The binder covered a surface where helices meet loops on a PTS EIIA type-2 domain-containing protein from Liquorilactobacillus. All structures and binding outcomes described here came from computation, with no experimental measurement behind them.

Target sequence, possibly one domain of the protein: MKKIILWEPSFTVLNKASLLEAITDYLVKHGLIKDQKEAIIAINKREILGSTLIAPNLAIPHLKSYAIREAALIFVKLQNTLTDWQKDSQVERFIFTIVPEKCPVADLKMLKYFYIKLADDKKMEIFSHGSQKEIQKIL

Starting antibody Fv, heavy and light chains: VH: EVQLVQSGAEVKKPGESLKISCKGSGYSFTYRNIGWVRQMPGKGLEWMGFIHPLDSNTNYAPSFQGQVTISADKSISTAYLQWSSLKASDTAMYYCARGPLKFLGGDLGSWGQGTLVTVSS VL: DIQMTQSPSSLSASVGDRVTITCRASQSIIFYLAWYQQKPGKAPKLLIYAADYLESGVPSRFSGSGSGTDFTLTISSLQPEDFATYYCQQSYDYTSTFGQGTKVEIK

The two are predicted to dock like this:
Amino acid sequence: MKKIILWEPSFTVLNKASLLEAITDYLVKHGLIKDQKEAIIAINKREILGSTLIAPNLAIPHLKSYAIREAALIFVKLQNTLTDWQKDSQVERFIFTIVPEKCPVADLKMLKYFYIKLADDKKMEIFSHGSQKEIQKIL
Amino acid sequence: EVQLVQSGAEVKKPGESLKISCKGSGYSFTYRNIGWVRQMPGKGLEWMGFIHPLDSNTNYAPSFQGQVTISADKSISTAYLQWSSLKASDTAMYYCARGPLKFLGGDLGSWGQGTLVTVSS
Amino acid sequence: DIQMTQSPSSLSASVGDRVTITCRASQSIIFYLAWYQQKPGKAPKLLIYAADYLESGVPSRFSGSGSGTDFTLTISSLQPEDFATYYCQQSYDYTSTFGQGTKVEIK
Repeated sequence: MKKIILWEPSFTVLNKASLLEAITDYLVKHGLIKDQKEAIIAINKREILGSTLIAPNLAIPHLKSYAIREAALIFVKLQNTLTDWQKDSQVERFIFTIVPEKCPVADLKMLKYFYIKLADDKKMEIFSHGSQKEIQKIL
Repeated sequence: EVQLVQSGAEVKKPGESLKISCKGSGYSFTYRNIGWVRQMPGKGLEWMGFIHPLDSNTNYAPSFQGQVTISADKSISTAYLQWSSLKASDTAMYYCARGPLKFLGGDLGSWGQGTLVTVSS
Repeated sequence: DIQMTQSPSSLSASVGDRVTITCRASQSIIFYLAWYQQKPGKAPKLLIYAADYLESGVPSRFSGSGSGTDFTLTISSLQPEDFATYYCQQSYDYTSTFGQGTKVEIK
């Protein structure tokens, strides 16, 4: 499973739609997903089922799709907050979780470890408010 | 420290309404699910459902759908379990627990002390 | 709904015994399984989550194993404080479910 940190990346993000375009464009260019449009559709379909906010400023958008080539965790810290991710939200931190339909056993094990970290309140404090160095250490 | 403090024991008659509470502290209440678990006298644990306080997204186990209402008031960090018309078969211990993140799987690491509800003629 | 079946429903054991409790899911739950201990008059206590991850403060004599549909809780050397009822729980689906419980009694 690949682990990527995009700390205040240079792409212009004005809203949810432009964030999803920027992130999926990055993932296509780095060979992690096959189809940008299908990935955006799948993420939005998942968000309709219920909120992925796990802290005031942190969402964990995730999808499992045949359009995914490799499993990955992508931590994104935006320079500015988004106010349209969800009603009444101000979000600048994201952990995108992408998983192929047929996920290797090694990647499932790494995903298990990631879920363990999200159950830990101290790790959640770091994900929510920590520095890039702290995130890199625990991601 | 994460704490879930439930309202006190209740003695009710069939047909009466009831709303019991679960107040969370020591964590970000708004962004963690609260689950409800029933335990009838001498029986095992039964999952009733959960609520995500941020958006009030609620999920009920099939046998509890339409039988109870799960709600939350995030401004006071409190979740509720409510009956509009109690039955004698509702006699049980009711636990709240800081529930699973529905999309991540999860564990009930923090439990309330329980609320005993007795419904008898 | 994903049904969870525990075995046995009850067992008698002595202090120092190795105790094994199994839990079977009606479909694959990957590793989204937790184990709880409950003593009379008390709330359940989380022992193990993610199938084999020991909760903080839980003695190392407790261990979990399995993935997919078949899971095991093992107590390597039973202690007096371990006489309790044990439950498995899946959290793979939106609708979580518990096993029916296994009562561990003193012999």

Numbering runs sequentially along each chain, without an antibody numbering scheme. In the starting model, heavy-chain Tyr31 lay along the target's loop from Leu53 to Pro56, while heavy-chain Phe103 and Leu104, in CDR-H3, both reached the target's Ile60. The light chain covered the helix bearing the target's Lys112, Tyr115 and Ile116. A script chose the swaps, and each candidate was made from and compared with the parent, the best design up to that point.

## Candidate 1

With heavy-chain Thr30 to Asp, His52 to Tyr and Leu101 to Ala, predicted target binding was enhanced. In CDR-H2, His52 had only grazed the target's Leu53, whereas the longer Tyr hydrogen-bonded to that residue's backbone. Ala101 still rested against the target's Ile54, and position 30 made no lasting contact as either residue. The new hydrogen bond was a plausible source of the gain, though the swaps were not separated. All three were carried forward.

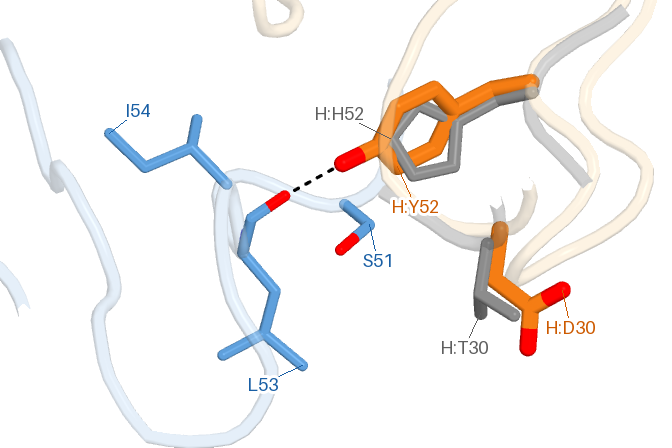
Heavy-chain His52 to Tyr and Thr30 to Asp, shown with the target's Ser51, Leu53 and Ile54; old side chains are gray, new ones orange and target residues blue. Here and below, any dashes link polar atoms that lie close in one sampled model; only those that persist from model to model count as bonds in the text.

## Candidate 2

With heavy-chain Tyr52 to Met and Phe103 to Met, the predicted association seemed to deteriorate sharply. The binder could no longer be placed reliably. In the parent, Tyr52 bonded to the backbone of the target's Leu53, and Phe103 sat against the target's Ile60, His62 and Tyr115. Met lacks a hydroxyl and is more flexible than either ring, so either swap could have loosened the fit. The parent stayed.

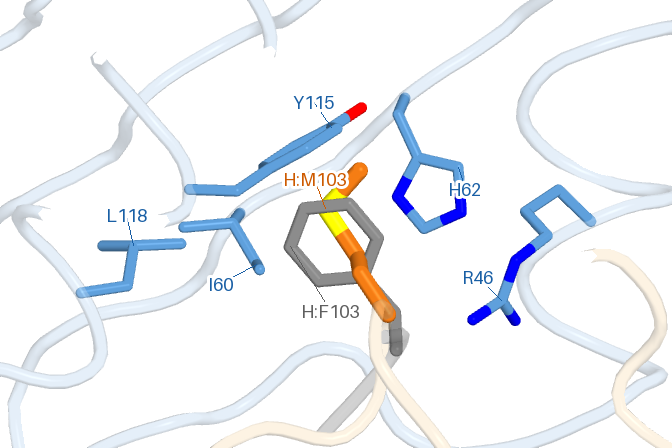
Heavy-chain Phe103 to Met, with the target's Arg46, Ile60, His62, Tyr115 and Leu118.

## Candidate 3

The variant with heavy-chain Leu54 to Ser and light-chain Tyr53 to Asp was set against the parent, and its computed binding was far inferior. No trustworthy complex emerged. Heavy-chain Leu54 had leaned on the target's Leu53, and light-chain Tyr53, in CDR-L2, on the target's Ile116. Small polar side chains would cover these hydrophobic residues poorly, which may explain the loss. Both swaps were dropped.

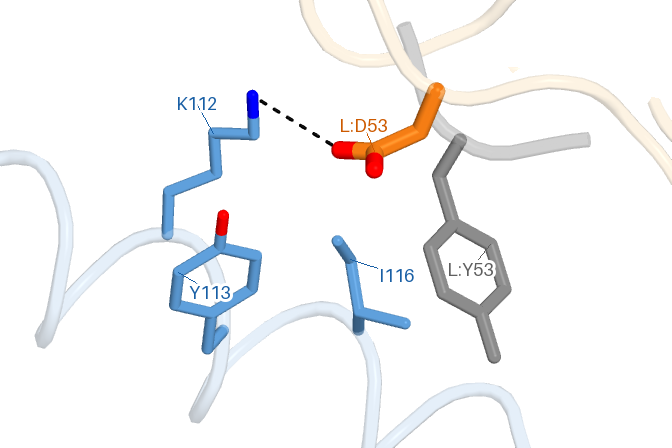
Light-chain Tyr53 to Asp, with the target's Lys112, Tyr113 and Ile116.

## Candidate 4

With heavy-chain Tyr31 to Arg and Leu54 to Phe, predicted binding came out much weaker than for the parent. The binder's position became uncertain. The ring of Tyr31, in CDR-H1, had spanned the target's Leu53, Ile54, Ala55 and Pro56, a nonpolar stretch with little to offer a charged Arg. Phe54 remained hydrophobic but might have been too bulky beside the target's Leu53. Neither was kept.

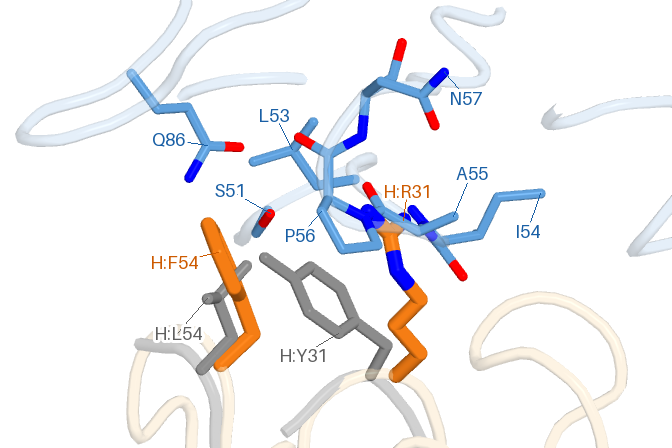
Heavy-chain Tyr31 to Arg and Leu54 to Phe, laid onto the parent's pose, with the target's Ser51, Leu53, Ile54, Ala55, Pro56, Asn57 and Gln86.

## Candidate 5

The variant with heavy-chain Ser28 to Asp and Phe103 to Glu was predicted to bind the target far worse. It settled into no dependable arrangement. Ser28 had made no persistent contact, so the likelier cause was losing the Phe103 ring from among the target's Ile60, His62 and Tyr115, although this was not tested alone. The parent was retained.

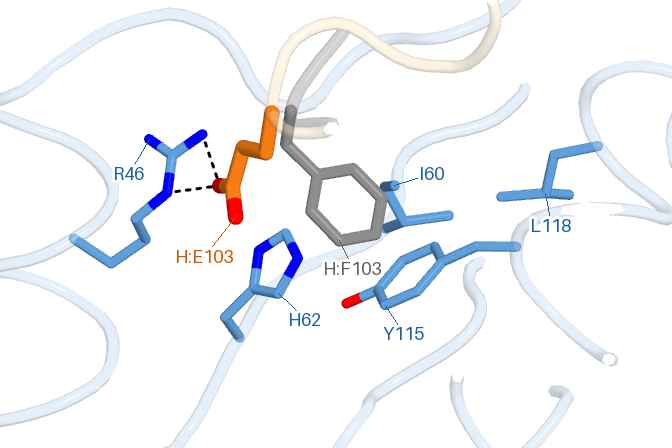
Heavy-chain Phe103 to Glu, with the target's Arg46, Ile60, His62, Tyr115 and Leu118.

## Candidate 6

In the mutant with heavy-chain Asp55 to Asn, heavy-chain Leu104 to Tyr and light-chain Tyr53 to Ile, modelled binding was greatly diminished. The resulting complex was too uncertain to read. Heavy-chain Asp55 had hydrogen-bonded to the backbone of the target's Ser51, a bond that neutral Asn might make less well. The other swaps reshaped the side chains meeting the target's Tyr115 and Ile116, respectively. The cause could not be singled out, and all three were discarded.

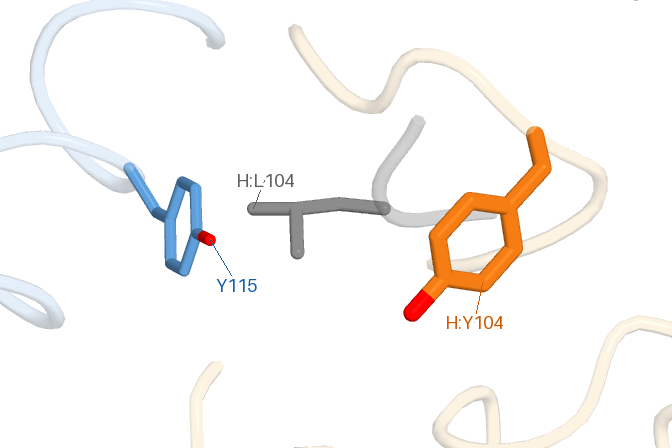
Heavy-chain Leu104 to Tyr, laid onto the parent's pose, with the target's Tyr115.

## Candidate 7

With heavy-chain Lys102 to Ser and Leu104 to Phe, the modelled association seemed to deteriorate markedly. Lys102 had brushed the target's Gly50 and Ser51, while Ser102 only skimmed the target's Tyr115. Leu104 had rested on Tyr115, but Phe104 found no stable partner. Heavy-chain Asp107 now touched and hydrogen-bonded to Tyr115, evidently without compensating. Together with candidate 6, this suggested that an aromatic ring fitted position 104 less well than Leu. The parent stayed.

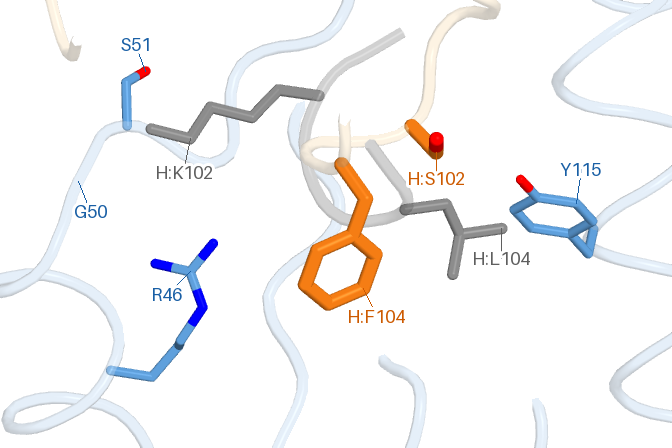
Heavy-chain Lys102 to Ser and Leu104 to Phe, with the target's Arg46, Gly50, Ser51 and Tyr115.

## Candidate 8

The heavy-chain Arg32 to Leu variant was compared with the parent, and its predicted binding proved far inferior. The model lost any well-defined docking. Arg32, in CDR-H1, had formed a salt bridge with the target's Asp121, which Leu cannot do. This lone swap tied the loss to position 32, most probably through that charge pair. Arg32 was kept.

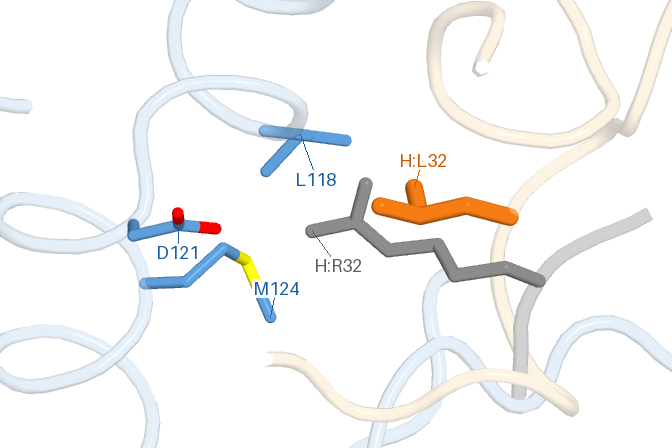
Heavy-chain Arg32 to Leu, with the target's Leu118, Asp121 and Met124.

## Candidate 9

With heavy-chain Tyr52 to Leu and Phe103 to Met, computed binding came out far weaker than for the parent. Again the placement was unreliable. Leu, like Met, could not supply the side-chain hydrogen bond to the target's Leu53. Because this candidate shared Met103 with candidate 2, the effects of the two positions remained entangled. Both swaps were set aside.

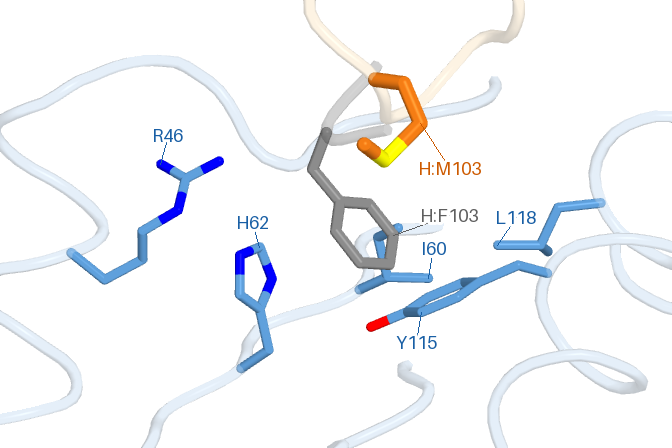
Heavy-chain Phe103 to Met, with the target's Arg46, Ile60, His62, Tyr115 and Leu118.

## Candidate 10

The variant with heavy-chain Phe103 to Pro and Asp107 to Glu was expected to bind the target better. Position 103 left the target's Ile60, His62 and Tyr115 for its Ser51, Thr52 and Ile54. Glu107, like Asp, only grazed the target's Ala119. Heavy-chain Arg32 gained a hydrogen bond to the backbone of the target's Ile54, and heavy-chain Ala101 met the target's Leu118 with a backbone-to-backbone bond, while heavy-chain Leu104 left Tyr115.

Proline restricts the backbone, so it may have reshaped CDR-H3 favorably, though Glu107 could have contributed. A ring as large as Phe was evidently dispensable. This candidate became the parent.

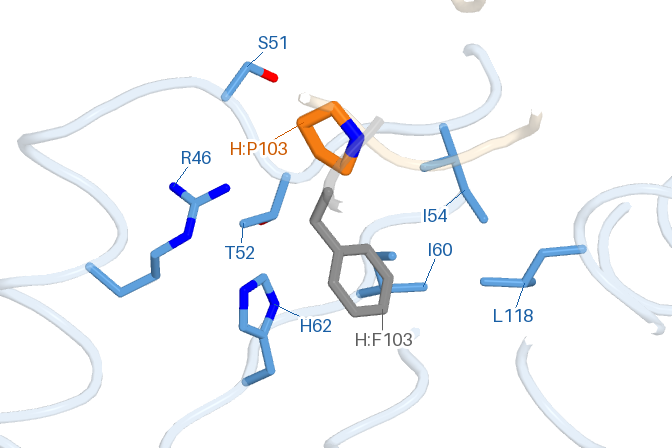
Heavy-chain Phe103 to Pro, with the target's Arg46, Ser51, Thr52, Ile54, Ile60, His62 and Leu118.

## Candidate 11

In the heavy-chain Pro100 to Leu mutant, predicted binding was greatly enhanced. Both residues lay against the target's Ala119, but the contacts around them changed. Heavy-chain Lys102 hydrogen-bonded to the backbone of the target's Ser51, and heavy-chain Pro103 and Leu104 both settled on the target's Tyr115. The newly gained hydrogen bonds of heavy-chain Arg32 and Ala101 disappeared, as did a salt bridge from heavy-chain Arg98 to the target's Asp121.

The gain belonged to this single swap. Removing proline's constraint here probably let CDR-H3 seat better, with Leu preserving the nonpolar contact. It was carried forward.

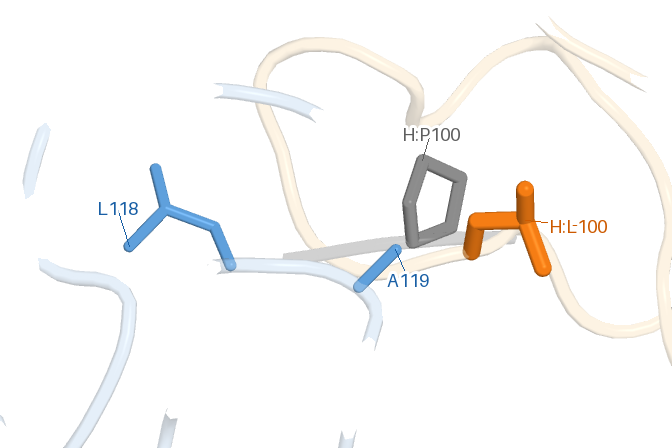
Heavy-chain Pro100 to Leu, with the target's Leu118 and Ala119.

## Candidate 12

With heavy-chain Tyr31 to Phe and Asp55 to Trp, the computed association seemed to deteriorate severely. Phe31 kept the target's Ala55 and Pro56 but lost its Leu53 and Ile54. Trp55 gave up the bond to the target's Ser51 and lay against its Gln86. Heavy-chain Tyr52 also left Ser51, and heavy-chain Asn57 lost its hydrogen bond to the backbone of the target's Leu49. The bulky Trp may have displaced CDR-H2. Neither swap was kept.

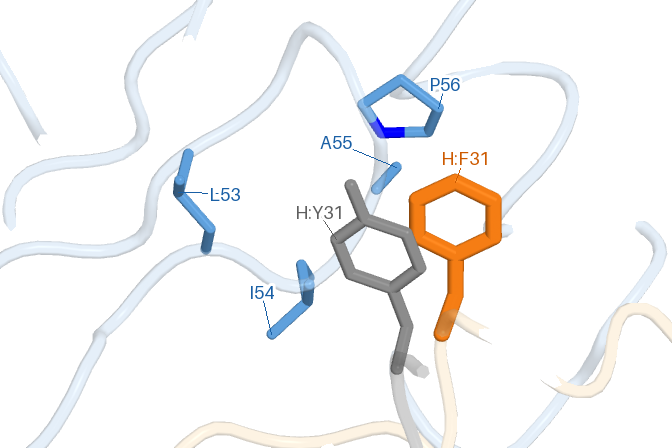
Heavy-chain Tyr31 to Phe, with the target's Leu53, Ile54, Ala55 and Pro56.

## Candidate 13

The variant with heavy-chain Tyr31 to Phe, heavy-chain Asp55 to Trp and light-chain Tyr32 to Phe was set against the parent, and its modelled binding was far inferior. This time Phe31 covered the target's whole Leu53 to Pro56 stretch. Trp55 hydrogen-bonded to the target's Ser51 and Gln86 and touched its Lys87, and light-chain Phe32 met the target's Tyr115 more fully than Tyr had.

These contacts did not explain the result. However, heavy-chain Leu104 lost the target's Ile116, and the bond from heavy-chain Asn57 to the target's Leu49 was again missing, as was Asp55's bond to the Ser51 backbone. The parent stayed.

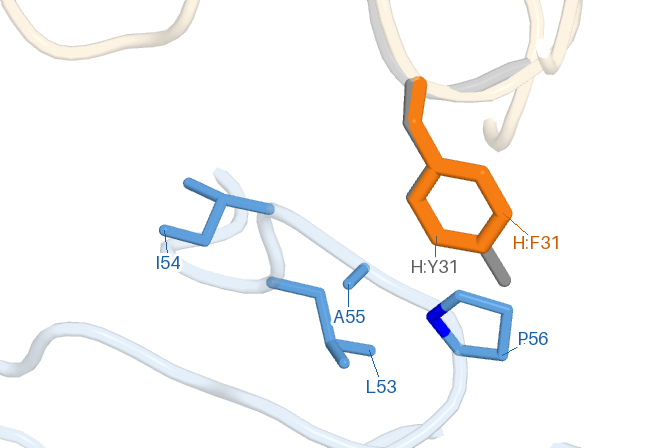
Heavy-chain Tyr31 to Phe, with the target's Leu53, Ile54, Ala55 and Pro56.

## Candidate 14

With heavy-chain Pro103 to Glu and light-chain Asp93 to Lys, predicted binding came out about equal to the parent's. Glu103 kept the target's Ile60 and Tyr115 and added its Leu118, while light-chain position 93 made no lasting contact either way. Heavy-chain Arg32 gained contacts with the target's Leu118 and Ala119, and heavy-chain Arg98 regained its salt bridge to the target's Asp121. Meanwhile heavy-chain Tyr52, Leu100 and Leu104 lost the target's Ser51, Ala119 and Ile116, respectively.

Gains and losses may have cancelled. Glu103 was tolerated here, unlike in candidate 5, suggesting that its effect depended on the surrounding loop or the accompanying swap. The parent was retained.

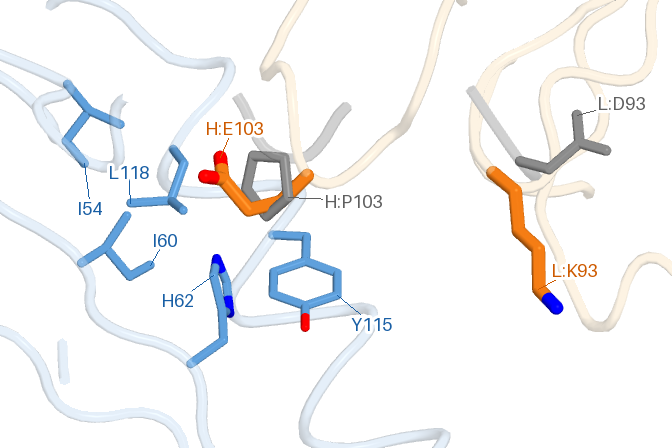
Heavy-chain Pro103 to Glu and light-chain Asp93 to Lys, with the target's Ile54, Ile60, His62, Tyr115 and Leu118.

## The resulting design

Candidate 11 was the best overall, with a confidently modelled interface and far better predicted binding than the start. Its swaps were all heavy-chain: Thr30 to Asp, His52 to Tyr, Pro100 to Leu, Leu101 to Ala, Phe103 to Pro and Asp107 to Glu.

Final sequence: VH: EVQLVQSGAEVKKPGESLKISCKGSGYSFDYRNIGWVRQMPGKGLEWMGFIYPLDSNTNYAPSFQGQVTISADKSISTAYLQWSSLKASDTAMYYCARGLAKPLGGELGSWGQGTLVTVSS VL: DIQMTQSPSSLSASVGDRVTITCRASQSIIFYLAWYQQKPGKAPKLLIYAADYLESGVPSRFSGSGSGTDFTLTISSLQPEDFATYYCQQSYDYTSTFGQGTKVEIK

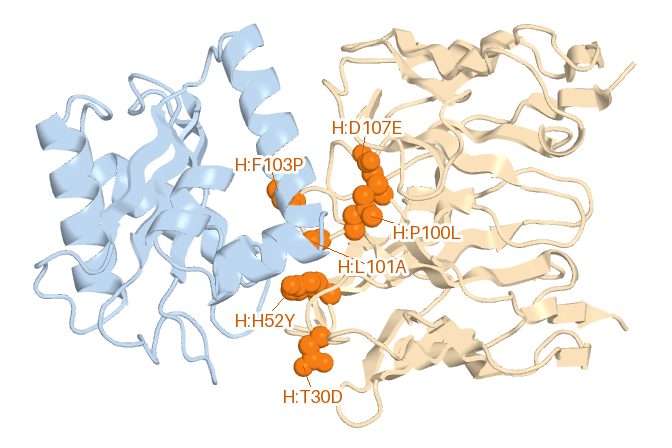
The whole final complex, with the target pale blue, the binder pale orange and side chains differing from the start as orange spheres.

## What the target wanted

Along the target's Leu49 to Pro56 stretch, the predictions favored nonpolar cover from heavy-chain Tyr31 and Leu54, together with hydrogen bonds to the target's backbone from heavy-chain Tyr52, Asp55, Asn57 and Lys102. On the helical side, they favored heavy-chain Leu100 at the target's Ala119, heavy-chain Leu104 and light-chain Phe31, Tyr49 and Tyr53 over its Tyr115 and Ile116, and a positive heavy-chain Arg32 facing its Asp121. Light-chain Asp52 paired with the target's Lys112 but was never varied. Heavy-chain position 103, near the target's Ile60, accepted Pro or, in the later loop, Glu.

The clearest things to avoid were losing heavy-chain Arg32 and keeping Pro at heavy-chain position 100. On the weaker evidence of combined swaps, the predictions also disfavored replacing heavy-chain Tyr31, Tyr52, Leu54 or Asp55, putting an aromatic ring at heavy-chain position 104, and removing the ring of light-chain Tyr53.